Student: The target is low molecular weight phosphotyrosine protein phosphatase 2 (primo-2) from Drosophila melanogaster, and the binder is a nanobody.

Target: MGKRSQKSSVLMVCVGNLCRSPIAEAVMRDLVARAGLQGEWHVESAGIEDWHSGHQPDERALNVLARHNIEYNGKARVLAPEDFLEFDYIFAMDLSNLAALRRMAPKGTTAKLLILGNFGLKPDERIIEDPYYDIGEASFEEIYRQCSIACRNFLKQARLKQIM

Starting nanobody: EVQLVESGGGLVQPGGSLTLSCAASGSTVRIWALAWYRQAPGKKRELVAGIIYGGRTKYMDSVKGRFTISRDNAKNSVYLQMNSLRAEDTAVYYCAAHKMSWHRGRTDYWGQGTLVTVSS

A model of the two together, with the target as the first chain:
């Protein structure tokens, strides 16, 4: 009853919540807003490690989002056990993120633990790679492209199931 | 400010070994990652290996199994053990520190570089 009063909820997860998951969160939230679905979808992001809690995202992530007219004001936070019960979907960016989510999930987890890139991306692009050590912004722009395709495809699939 | 000083470069024969060292000094609080990058003539600077505060590492594919990165958090130092060296490993090697800032996220600091030459 309580969970059904919040329609649908998505948590984007990477290791630090600085590079990939903020982009995925921002893209998903923007898609929801453009579709007029703000009252039906809740979007957050979190990190597997807590060392970065409270910090703003990598400036390269913010710059890429700004170039696509998306503001982002979130701060890094660590994934909590409650997230596995309160979110409908928890998205990993890569396989190591997914493995960590599976190890951290408490008994009674109701969230679906998924790879974001499995939605609409070609097989060789489904892993959204960690850009942390890359120089420059090219890999962040690629992450934006991957997230845009995946979030749009996921939202389309999720809405079709709700209608049917 | 963070200052980085590399050492350990030099001339070595193919198949040989070297250990690179880098010490960080100055404002060394909140250095999340330490890394080695390299730049060969005419090429872009590229990651060789990185290591975060908690010990997790990343290596470029061509050095996996041959190079080992380690760090000493108390000394703010990072090391690169390079084994089975090849001619294509010839480059200037740069130490980098990736420091977290509450207002700007990440700030990067670079050393001056140390030359590694692998030649018969």
């Amino acid at each position: 009853m309580g969970k059904r009063s919040q329609k649908s909820s998505v948590l984007m997860v990477c290791v630090g919540n600085l590079c990939r998951s903020p982009i995925a969160e921002a893209v998903m939230r923007d898609l929801v807003a453009r579709a007029g679905l703000q009252g039906e979808w809740h979007v957050e992001s979190a990190g597997i490690e807590d060392w970065h809690s409270g910090h703003q995202p990598d400036e390269r992530a913010l710059n890429v989002l700004a170039r696509h007219n998306i503001e982002y004001n979130g701060k890094a936070r660590v994934l909590a056990p409650e997230d596995f019960l309160e979110f409908d979907y928890i998205f990993a960016m890569d396989l190591s993120n997914l493995a960590a989510l599976r190890r951290m999930a408490p008994k009674g987890t109701t969230a679906k633990l998924l790879i974001l890139g499995n939605f609409g991306l070609k097989p060789d692009e489904r892993i959204i790679e960690d850009p942390y050590y890359d120089i420059g912004e090219a890999s962040f722009e690629e992450i934006y492209r991957q997230c845009s395709i995946a979030c749009r495809n996921f939202l389309k699939q999720a809405r079709l199931k709700q209608i049917m | 400010e963070v200052q980085l000083v590399e050492s350990g470069g030099g001339l070595v024969q193919p198949g040989g070994s070297l250990t690179l060292s880098c010490a960080a000094s100055g404002s060394t609080v909140r250095i999340w990652a330490l890394a080695w990058y390299r730049q060969a003539p005419g090429k872009k600077r590229e990651l060789v290996a990185g290591i975060i505060y908690g010990g997790r590492t990343k290596y470029m594919d061509s050095v996996k199994g041959r190079f080992t990165i380690s760090r000493d958090n108390a000394k703010n130092s990072v090391y690169l053990q390079m084994n089975s060296l090849r001619a294509e490993d010839t480059a200037v090697y740069y130490c980098a520190a990736h420091k977290m800032s509450w207002h700007r996220g990440r700030t990067d600091y670079w050393g001056q570089g140390t030359l590694v030459t692998v030649s018969s």

What is the site like?

Tutor: It is mostly loops, with target W51, H52 and H55 in one stretch, Y132, Y133 and I135 in another, and charged E49, D58 and R60 alongside. All structures and binding outcomes here are computed, not measured. Numbering is sequential along each chain, without an antibody scheme.

Student: What happens with I to Y at position 51, in the binder's CDR2?

Tutor: Predicted affinity decreases sharply. Binder I51 hydrogen-bonds to target Y133 through its backbone, while the variant cannot be placed reliably. Tyrosine has the same backbone, so perhaps its larger ring disturbs the local fold.

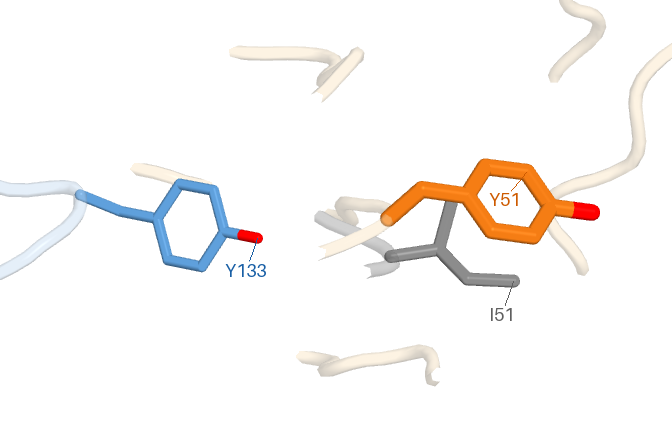
I to Y at position 51 with target Y133, showing the old side chain in gray, the new in orange and the target in blue. Each close-up shows one of several predicted models, with close polar atoms joined by dashes; a bond that most other predictions lack is treated as absent in the text.

Student: And W to E at position 102, in CDR3?

Tutor: Predicted affinity increases, and this becomes the running best. Binder W102 rests against target G54 and H55, whereas glutamate only grazes H55. Less contact does not explain the gain, though a polar residue may suit a partly exposed spot.

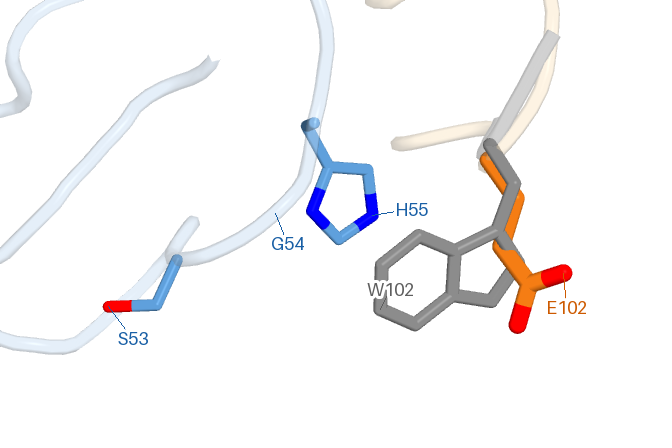
W to E at position 102, with target S53, G54 and H55.

Student: What about R to K at position 106, also in CDR3?

Tutor: There is a large decrease in predicted affinity. Binder R106 lies against target Y132 and hydrogen-bonds to its backbone, despite the like charge of target R60 nearby. Lysine yields no dependable complex, suggesting that positive charge cannot replace arginine's reach and flat, hydrogen-bonding tip.

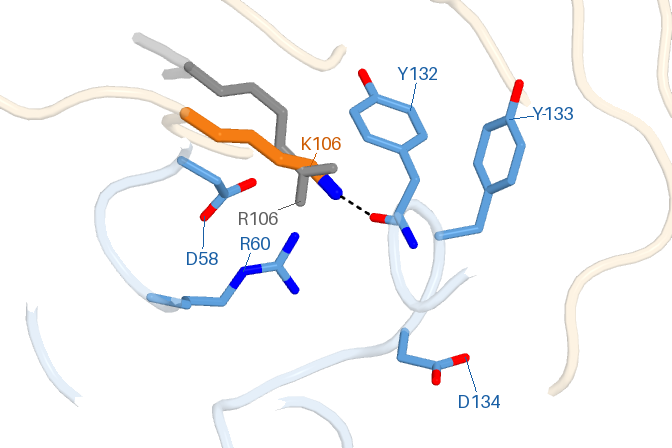
R to K at position 106, with target D58, R60 and Y132.

Student: How does W to S at position 32, in CDR1, fare?

Tutor: Predicted affinity is about unchanged, so the running best keeps W32. Tryptophan presses against target W51, H52 and Y132, which serine hardly reaches, and binder M100 also loses target H55. New contacts may compensate: binder E102 makes backbone hydrogen bonds with target Q56 and K75, and binder R106 forms a salt bridge with target D58.

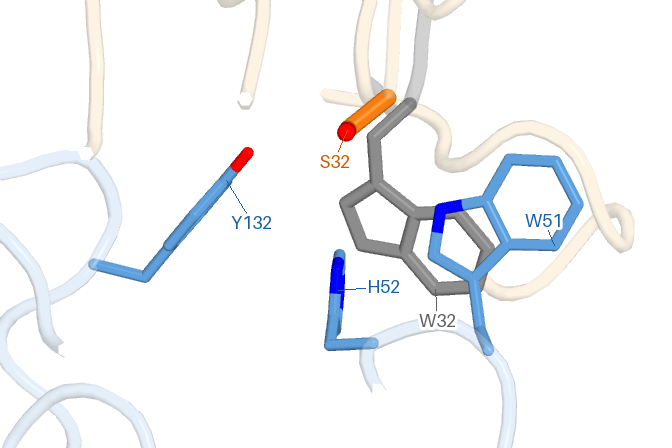
W to S at position 32, with target W51, H52 and Y132.

Student: What does R to Q at position 106 do?

Tutor: It greatly decreases predicted affinity. Arginine's hold on target Y132 gives way to an uncertain placement of the binder. Glutamine can hydrogen-bond and avoids repelling target R60, but it is shorter. Together with lysine, it points to a need for arginine's particular geometry.

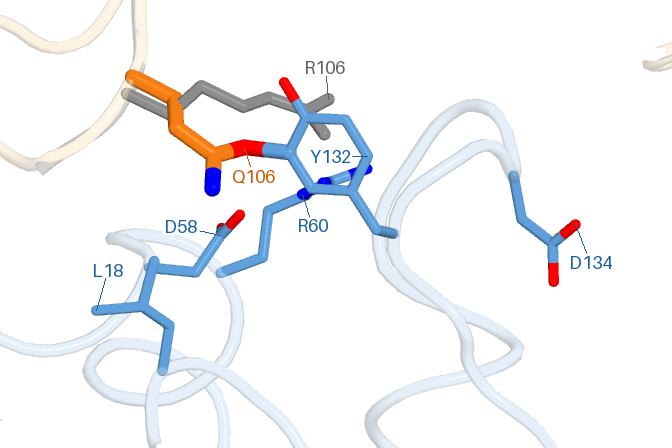
R to Q at position 106, with target D58, R60 and Y132.

Student: And W to Y at position 32?

Tutor: Predicted affinity increases, so Y32 joins E102 in the running best. Tyrosine keeps the ring contacts with target W51, H52 and Y132 and adds a hydrogen bond to target E49. Elsewhere, binder Y37 settles against target Y133, and binder R106 pairs with target D58. That salt bridge also appears with serine, so the advantage may lie in combining a ring with a hydroxyl.

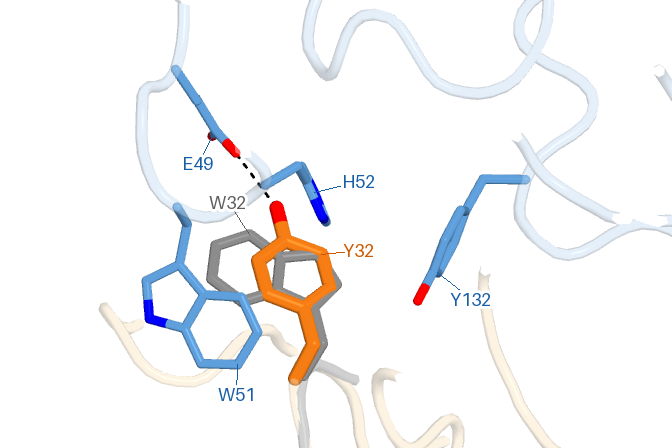
W to Y at position 32, with target E49, W51, H52 and Y132.

Student: What follows from K to M at position 58, in CDR2?

Tutor: Predicted affinity decreases steeply. Binder K58 lies along target Y133, and with methionine no trustworthy arrangement emerges. Methionine offers a similarly long chain, so lysine's charged end may matter, although that contact does not show why.

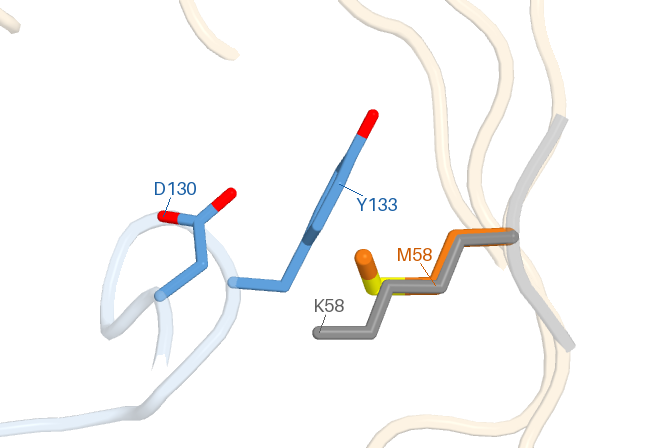
K to M at position 58, with target D130 and Y133.

Student: Suppose CDR3 takes E to S at position 102, R to N at position 104 and G to Y at position 105.

Tutor: Predicted affinity stays roughly level, and none is carried forward. Unlike glycine, binder Y105 spreads over target Q56 through E59 and hydrogen-bonds to E59, while binder S102 remains peripheral. However, the salt bridges from binder R104 to target E59 and from binder R106 to target D58 disappear. Gains and losses plausibly cancel.

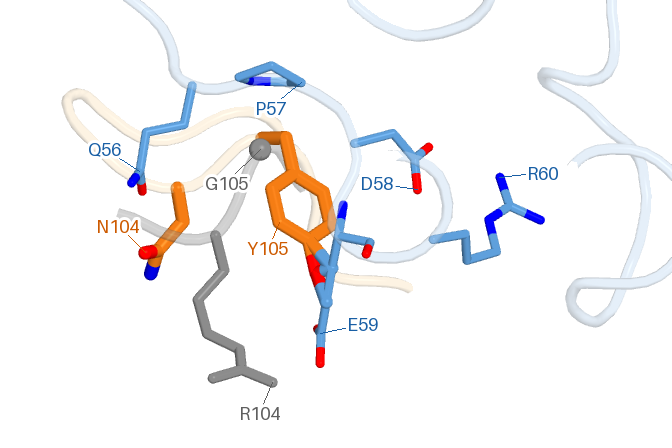
G to Y at position 105 and R to N at position 104, with target Q56 through R60.

Student: What about I to F at position 31, K to V at position 99 and H to Q at position 103?

Tutor: Predicted affinity holds about steady, and the running best stands. Binder I31 in CDR1 and H103 in CDR3 only brush the target, K99 has no lasting contact, and none of their replacements engages it. Binder Y32 loses its bond to target E49 amid other shifts, so that bond seems dispensable here.

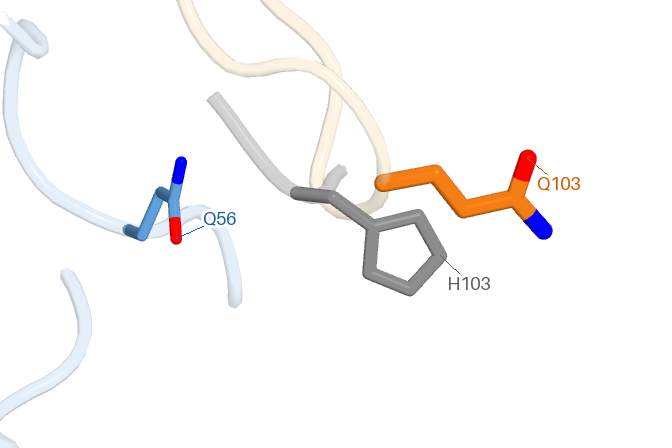
H to Q at position 103, with target Q56.

Student: And I to Y at position 31, K to H at position 99 and G to W at position 105?

Tutor: This variant shows a large decrease in predicted affinity. The original residues make little or no contact, and the new complex is too uncertain to interpret. Tryptophan might crowd target Q56 and P57, but tyrosine fits there in another variant, and no single mutation can be blamed.

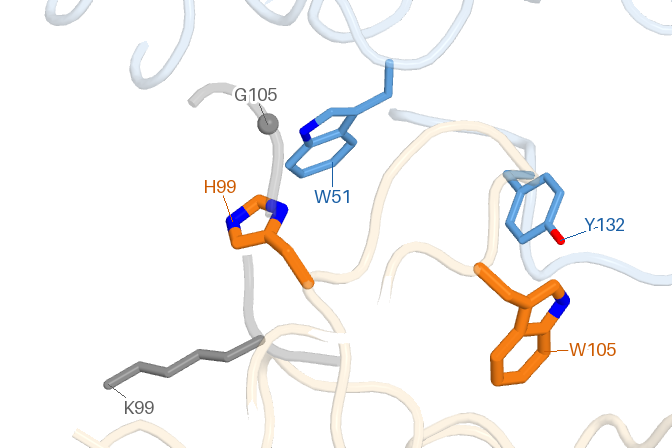
G to W at position 105 and K to H at position 99, with target W51 and Y132 and the old binder overlaid on the new pose.

Student: How about K to T at position 99, M to N at position 100 and R to S at position 104?

Tutor: Predicted affinity increases, and all three CDR3 mutations enter the running best. Where binder M100 simply leans on target W51, H52 and H55, asparagine hydrogen-bonds to W51 and H52 while staying against H55. Binder S104 trades the salt bridge with target E59 for a backbone hydrogen bond to H55, and binder T99 skims target Y132. Small polar residues may suit the ring nitrogens of this loop, though the credit cannot be divided.

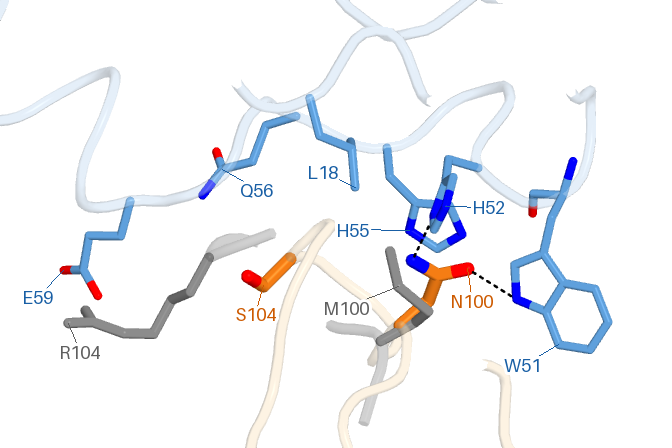
M to N at position 100 and R to S at position 104, with target W51, H52, H55 and E59.

Student: What comes of R to I at position 30 with G to Q at position 50?

Tutor: Predicted affinity decreases substantially. Binder R30 in CDR1 rests on target W51, and binder G50 in CDR2 lightly meets target Y133. The variant has no well-defined binding position. Glutamine may take space that Y133 needs, but losing arginine could also matter.

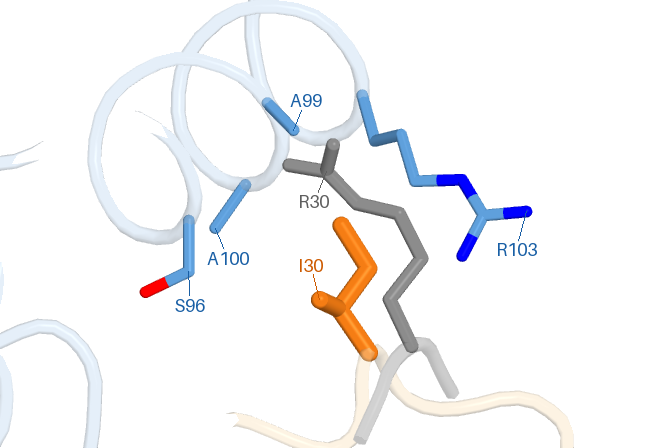
R to I at position 30, with target S96, A99, A100 and R103 and the old binder overlaid on the new pose.

Student: And G to R at position 50 with T to K at position 99?

Tutor: Again predicted affinity decreases sharply. The light contacts of binder G50 and T99 with target Y133 and Y132 give way to an unreliable complex. Since earlier running bests tolerate K99, bulk at position 50 is the likelier cause, though no variant isolates it.

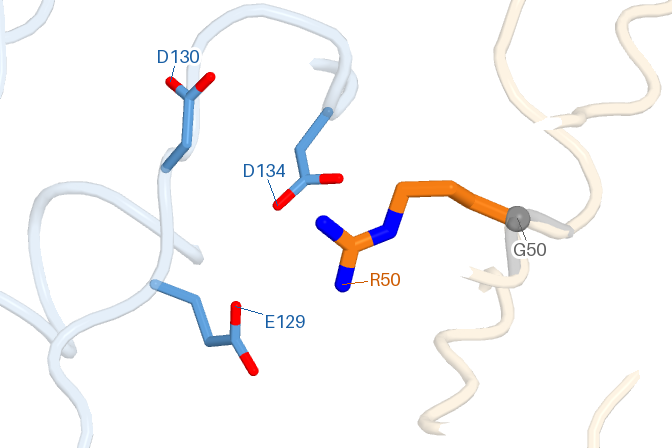
G to R at position 50, with target E129, D130 and D134 and the old binder overlaid on the new pose.

Student: What about Y to W at position 32, Y to N at position 53 and N to F at position 100?

Tutor: The result is a large decrease in predicted affinity. Binder W32 keeps the ring contacts but hydrogen-bonds to target H52 instead of E49. In CDR2, binder N53 loses tyrosine's contact with target W51. Binder F100 meets target L18, H52 and Y132 but lacks asparagine's hydrogen bonds. A poorer fit around target W51 may be responsible, even though binder I52 and R56 move against it.

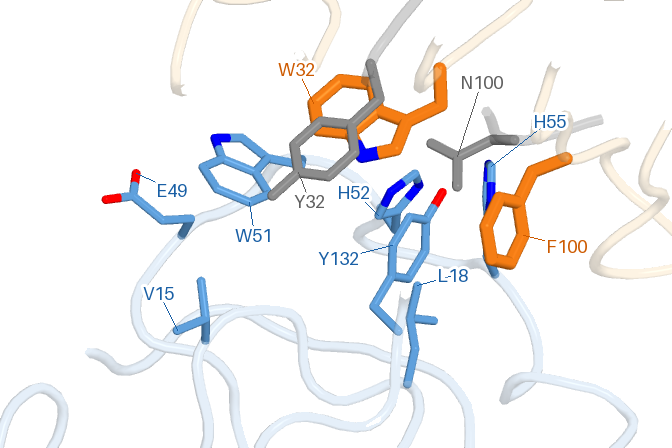
Y to W at position 32 and N to F at position 100, with target L18, E49, W51, H52 and Y132.

Student: Which design is best overall?

Tutor: The one carrying Y32, T99, N100, E102 and S104, whose predicted affinity is far above the start's and whose modelled interface is confident.

Its sequence: EVQLVESGGGLVQPGGSLTLSCAASGSTVRIYALAWYRQAPGKKRELVAGIIYGGRTKYMDSVKGRFTISRDNAKNSVYLQMNSLRAEDTAVYYCAAHTNSEHSGRTDYWGQGTLVTVSS

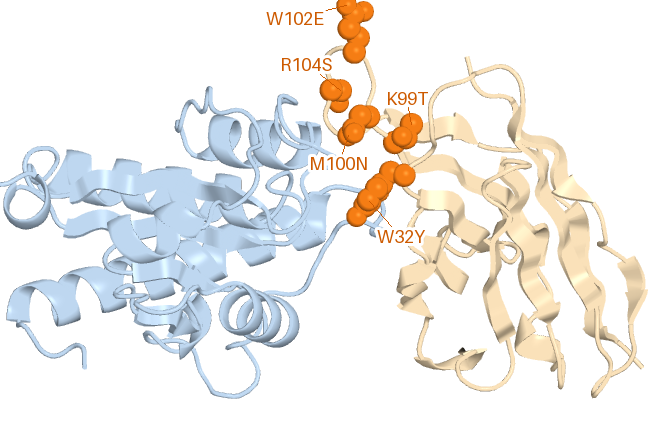
The whole final complex, with the target pale blue, the binder pale orange and side chains that differ from the start as orange spheres.

Student: So what does this target want from a binder?

Tutor: The predictions favor enclosing target Y132 and Y133. Binder A33, A35, Y37, L47, K58, H98 and the I51 backbone surround Y133, while arginine at 106 holds target Y132 and D58. Around target W51, H52 and H55, they favor rings combined with hydrogen bonding: binder tyrosine at 32 and, as a group, small polar residues at 99, 100 and 104, with R30 and Y53 against W51. At the edge, they prefer glutamate to tryptophan at 102.

They argue against tyrosine at binder position 51, against replacing R106 or K58 even with similar side chains, and probably against bulk at 50. Extra contact alone does not ensure higher predicted affinity.